Designing a minibinder against an actinomycete anti-sigma factor antagonist

The target is an anti-sigma factor antagonist from Actinomycetes, possibly a single domain of the full protein.

Target sequence: MSPLNIVTQNTSTGPVLQIVGDLDYFTAPELRESASELTLRTGQLLVMDLAGLEFCDSSGINALLGVRSVARAHSADTALAAVPANLLRILRIAGLDHVFTFLPHA

The starting design is a helical minibinder of 73 residues: MSILEKFIKLLEEFLKNQPEELKIFKKLSKDEEVRKELKKVAEKNPEEVENPDEETARELVEEFYQKLFRVKD

Modelled complex:
Amino acid sequence: MSPLNIVTQNTSTGPVLQIVGDLDYFTAPELRESASELTLRTGQLLVMDLAGLEFCDSSGINALLGVRSVARAHSADTALAAVPANLLRILRIAGLDHVFTFLPHA
Amino acid sequence: MSILEKFIKLLEEFLKNQPEELKIFKKLSKDEEVRKELKKVAEKNPEEVENPDEETARELVEEFYQKLFRVKD
């Protein structure tokens, strides 16, 4: 069983990827694959729900940026929802807090 | 070089073929709290940092990664 579980939900404003568990070098391809399978339309918002995230290293952060790139290729926006405090701190140190839109909840 | 700086270089060597990850690490390695965690790991493992072989270096890097990047506390 993979230490990462991704659940896709569709809403009126766009897809939501619920990302649960460990996002690292070994699991990042699963997230990238899930994103590549999305049907995204211009003007939609792709939300990455991080409420269940337990681990996220630099490969994990790079995978989040990769999902953002997929959305941008379809003229869709992205947001990170329910970002754990430690990850938000890391994103700020890395200068990535300006790259993502943040929501308190998905 | 201090043991902290030697450990930072060890981590950078591990990331040399992952340029986006290396870029993120370089920014993190300047942060005061991240440096405290790097120093704790380095000081607990002075021989591994001073004379790294690949297997022990990997284990040391993984220990630091688990401490830094766990996001659910």

The site on the target combines two helical stretches, S58 to L65 and N86 to A94, with neighboring loops that carry D22 to F26, L53 to D57, and L96. The binder meets it mainly with helices 2 and 5. All structures and binding effects described here come from computation, and none has been measured. Each variant is built on and compared with the best design so far, called the template, and substitutions always refer to the binder.

(1) I24F with F69I is predicted to weaken binding greatly. In the template, I24 on helix 2 rests against the target's S58 and I61, while F69 on helix 5 lies across target F55, C56, D57 and I90. The variant has no reliable docked position. Either change in hydrophobic shape could be responsible.

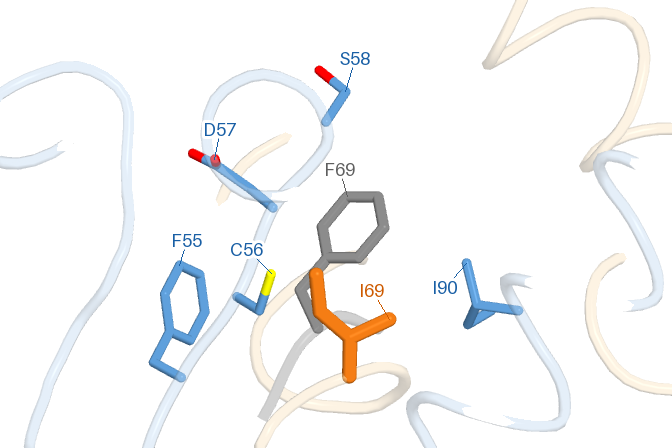
F69I near target F55, C56, D57 and I90, with the old side chain gray, the new one orange and target residues blue. In every panel, a dashed line is a polar contact in that particular model; the text goes by what most predictions agree on, which may be fewer bonds.

(2) Y65F with F69W is expected to give a much stronger binder, and becomes the template. The pose shifts. Y65 touched only target D57, whereas F65, lacking the hydroxyl, also reaches F55 and S58. W69 spreads onto target L53, E54, N86 and L87 and hydrogen-bonds to the E54 backbone, something a phenyl ring cannot do. Broader aromatic packing probably outweighs the loss of binder D31's salt bridge to target R89, though the two substitutions cannot be credited separately.

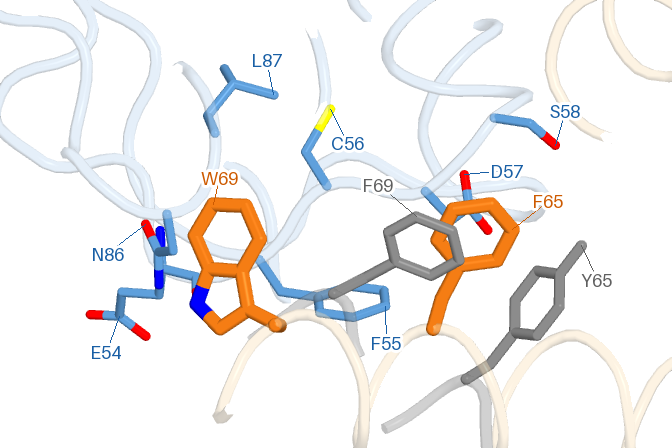
F69W and Y65F beside target E54 to S58, N86 and L87.

(3) With E20T, D31H and Q66R, predicted affinity rises, and all three are carried forward. Binder positions 20 and 31 keep their respective target partners, N62 and I93. R66 on helix 5 still lies against target F55 and adds a salt bridge to D22. Matching an acidic loop with a positive charge is a plausible explanation, but is not tested alone.

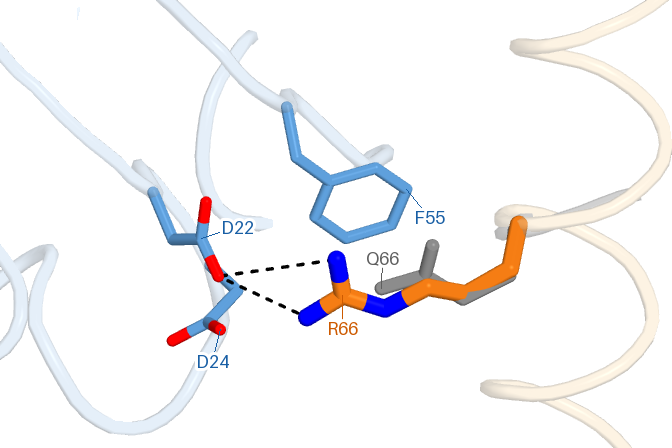
Q66R beside target D22, D24 and F55.

(4) K27R leaves predicted binding about the same, so the template stays. Both side chains reach from helix 2 to target A94, and arginine adds a hydrogen bond to its backbone. An exposed hydrogen bond may gain little, since water can serve the same purpose.

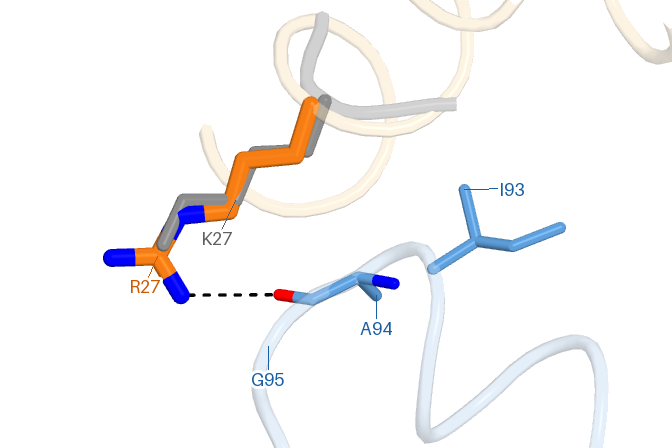
K27R beside target I93, A94 and G95.

(5) I24R, H31K and F65Y together are expected to hurt badly. No trustworthy pose emerges. The template's I24 now sits against target I61 and L96, a nonpolar setting that probably suits arginine poorly. Restoring the hydroxyl at binder position 65 or putting lysine beside target I93 could also contribute.

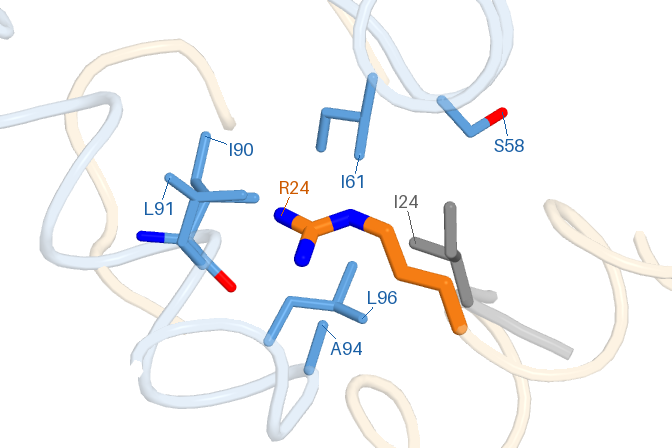
I24R laid onto the template's pose, among target S58, I61, I90, L91, A94 and L96.

(6) Predicted affinity falls sharply with I24Y and R58H. Y24 trades target I61 and L96 for S58, and binder E21 loses its packing against target S59. On helix 5, H58 gives up arginine's faint contact with target Y25 and F26. The tyrosine ring may fit poorly where isoleucine sat, although it is not the only change.

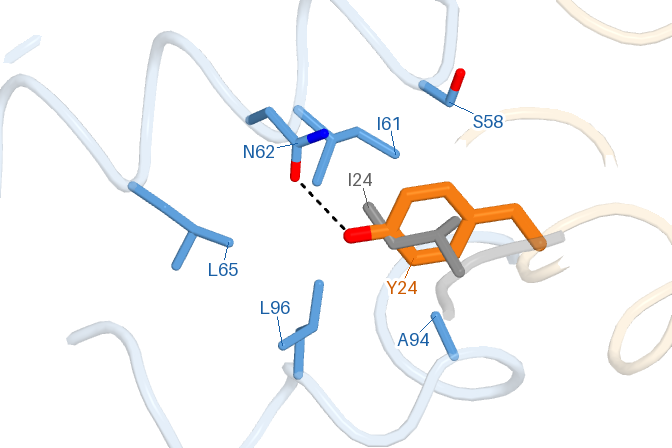
I24Y among target S58, I61, N62, L65, A94 and L96.

(7) The variant carrying I24D, L68A and W69F is expected to be a far weaker binder. It cannot be placed with confidence, so any explanation rests on the old contacts. Aspartate brings charge to the hydrophobic spot at target I61 and L96, alanine shortens a side chain that lay on target I90, and phenylalanine removes the indole hydrogen-bond donor.

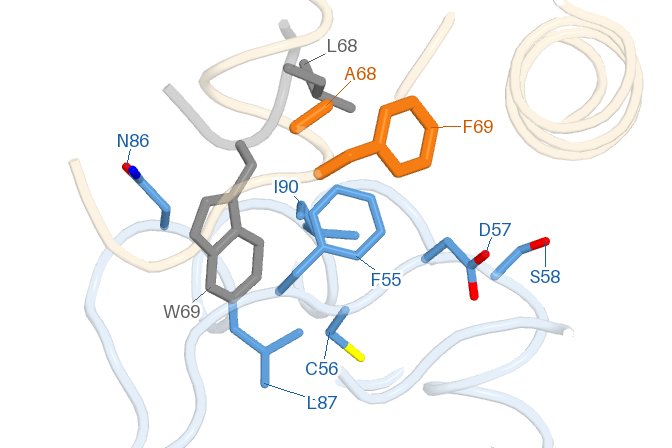
W69F and L68A near target F55 to S58, N86, L87 and I90.

(8) E21A, I24V and V71A are predicted to weaken binding. A21 loses glutamate's hydrogen bond to target S59, and the shorter V24 touches target I61 but no longer L96. A71 keeps its backbone hydrogen bond to target R89 without packing against it. Binder F14 and Q18 make new contacts with target Y25, and Q18 bonds to S59, apparently too little to compensate.

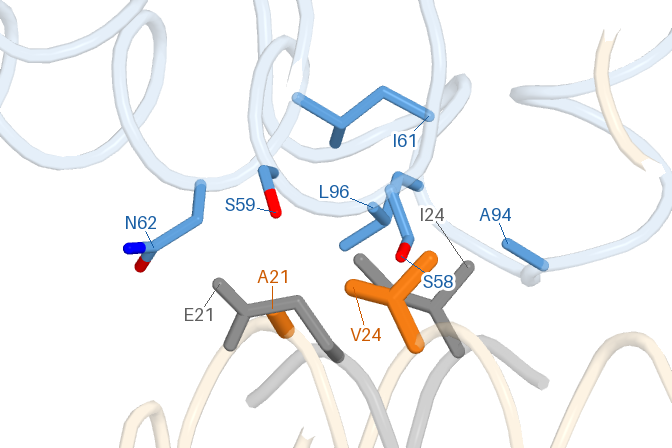
E21A and I24V near target S58, S59, I61, N62, A94 and L96.

(9) F65I with V71M is expected to hurt considerably, and yields no dependable pose. The flat ring of F65 covered target F55, D57 and S58, which a branched isoleucine may be unable to match. The longer methionine, at a position that touched target R89, could share the blame.

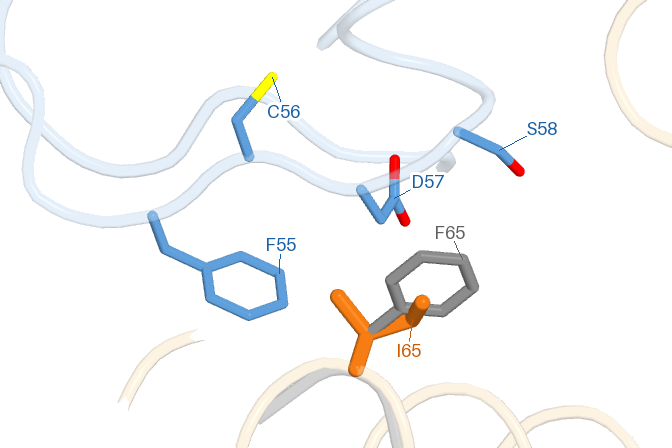
F65I beside target F55, C56, D57 and S58.

(10) Q18L, R58L and W69N bring a steep fall in predicted affinity. L18, in a binder loop, gains contact with target Y25, while L58 has no lasting partner. N69 hydrogen-bonds to the target's C56 backbone and touches I90, but abandons E54, F55, N86 and L87. A small polar group probably cannot replace so much ring surface.

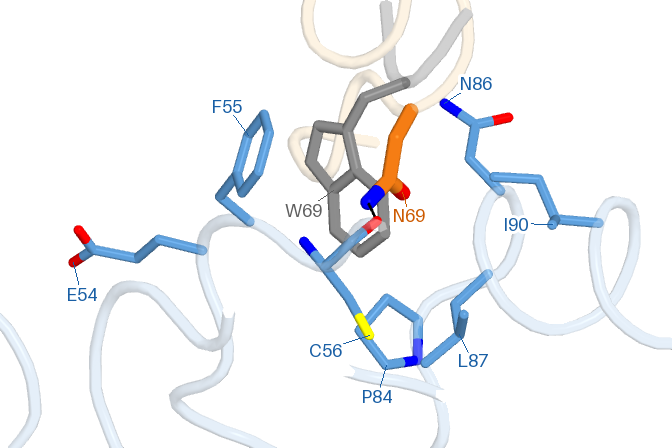
W69N among target E54, F55, C56, P84, N86, L87 and I90.

(11) Combining E21H, V34L and W69Y is predicted to weaken binding greatly. The pose shifts, and Y69 takes up the contacts that F69 had at the start, without the hydrogen bond to target E54. H21 bonds to target S58 in place of S59, and L34 on helix 3 leaves target I93. The pattern suggests that a single aromatic ring does not stand in for tryptophan, though the other substitutions cloud the comparison.

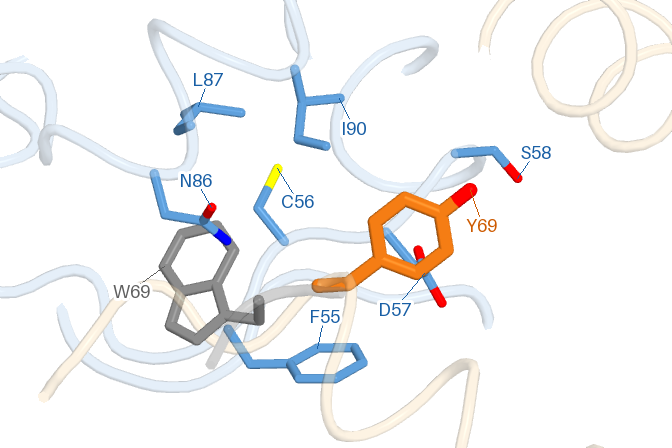
W69Y near target F55 to S58, N86, L87 and I90.

(12) I24M alone is expected to make a much weaker binder. Methionine touches target S58 and A94 instead of I61 and L96. This isolates binder position 24 and suggests that hydrophobicity is not enough there: the compact, branched shape of isoleucine seems to matter.

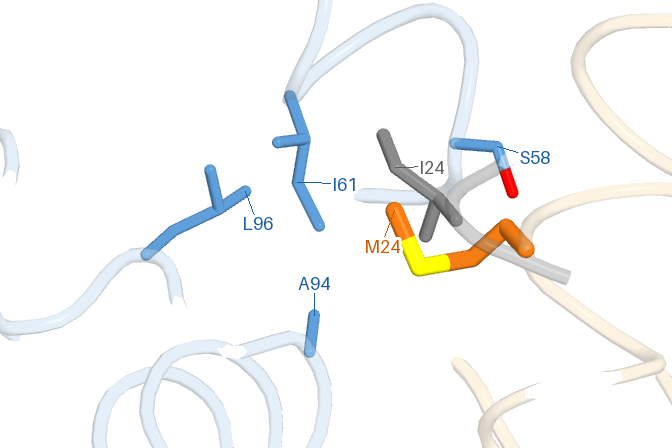
I24M among target S58, I61, A94 and L96.

(13) V61H is predicted to strengthen binding and joins the template. Valine on helix 5 had no persistent target contact, and histidine only grazes target S58. Elsewhere, binder F65 adds packing with target C56 and I90, and binder T20 hydrogen-bonds to target N62. The benefit may be indirect, since histidine's own contact hardly explains it.

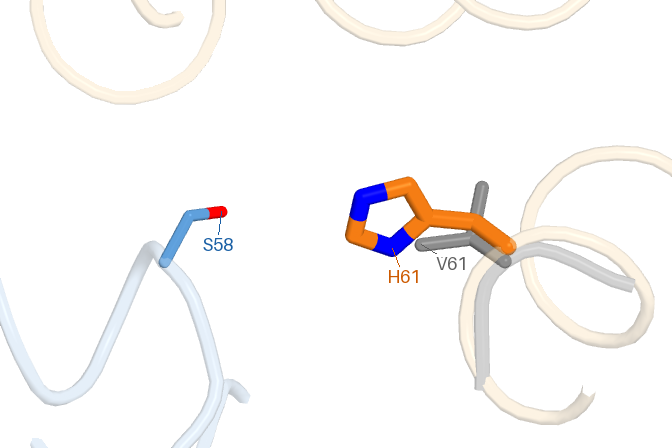
V61H beside target S58.

(14) K27R, T56G and E62H make no appreciable difference to predicted affinity and are not kept. R27 again bonds to the target's A94 backbone. Binder position 56 stays clear of the target, and position 62 swaps a marginal contact with target F26 for one with F55. Binder T20 and E21 lose their hydrogen bonds to target N62, while E21 gains others at S58 and S59, perhaps an even exchange.

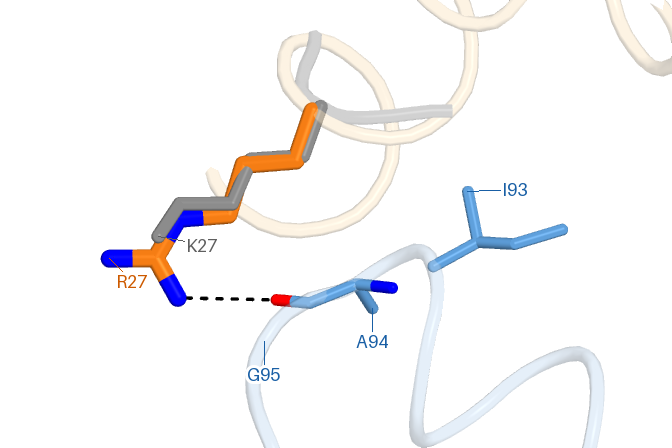
K27R near target I93, A94 and G95.

(15) K27R by itself, on the current template, is expected neither to help nor to hurt. The hydrogen bond to the target's A94 backbone returns, but lysine appears to serve equally well and is retained.

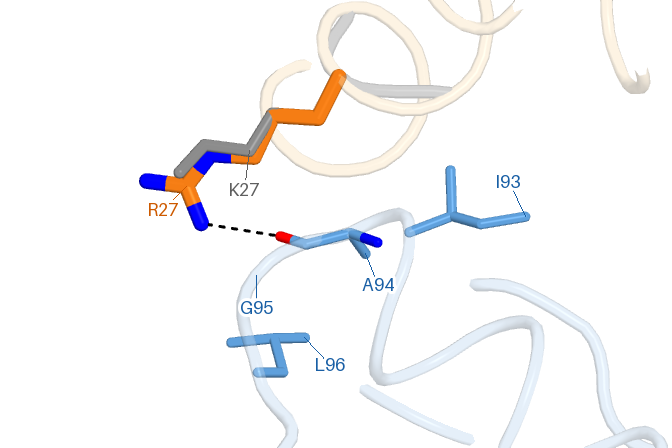
K27R beside target I93 to L96.

(16) With K67S and V71S, predicted binding is essentially unchanged, and the template stands. Binder position 67 engages the target in neither form. S71, in the binder's tail, only brushes target R89 and loses valine's backbone hydrogen bond to it, and the bond from binder T20 to target N62 also disappears. These contacts seem dispensable.

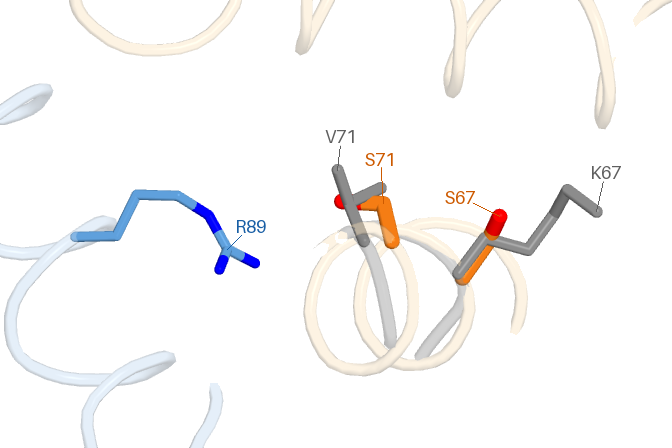
V71S and K67S, with target R89.

The best design overall is variant 13, which carries E20T, D31H, V61H, Y65F, Q66R and F69W. Its modelled interface is confident, and it is predicted to bind far more strongly than the starting design.

Final sequence: MSILEKFIKLLEEFLKNQPTELKIFKKLSKHEEVRKELKKVAEKNPEEVENPDEETARELHEEFFRKLWRVKD

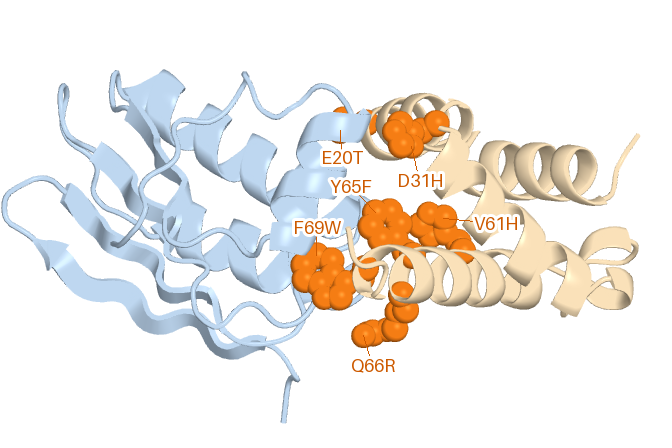
The final complex, with the target pale blue, the binder pale orange and side chains that differ from the start as orange spheres.

The predictions favor a hydrophobic core of carefully matched shapes. On helix 2, they favor isoleucine at binder position 24, against target I61 and L96. On helix 5, they favor phenylalanine at 65 over target F55 to S58, and tryptophan at 69 spanning target E54 to C56, N86, L87 and I90 while bonding to the E54 backbone. The evidence for these two aromatics comes only from combined substitutions.

Around this core, the favored design places R66 by the target's acidic D22 and D24, E21 within hydrogen-bonding reach of target S59 and N62, and L28, H31 and V34 around target I93. Histidine is preferred to valine at binder position 61, while positions 27, 67 and 71 tolerate some change. The predictions argue against replacing binder I24, even with another hydrophobic residue, against shrinking W69 or altering F65, and against counting on an extra peripheral hydrogen bond to raise affinity.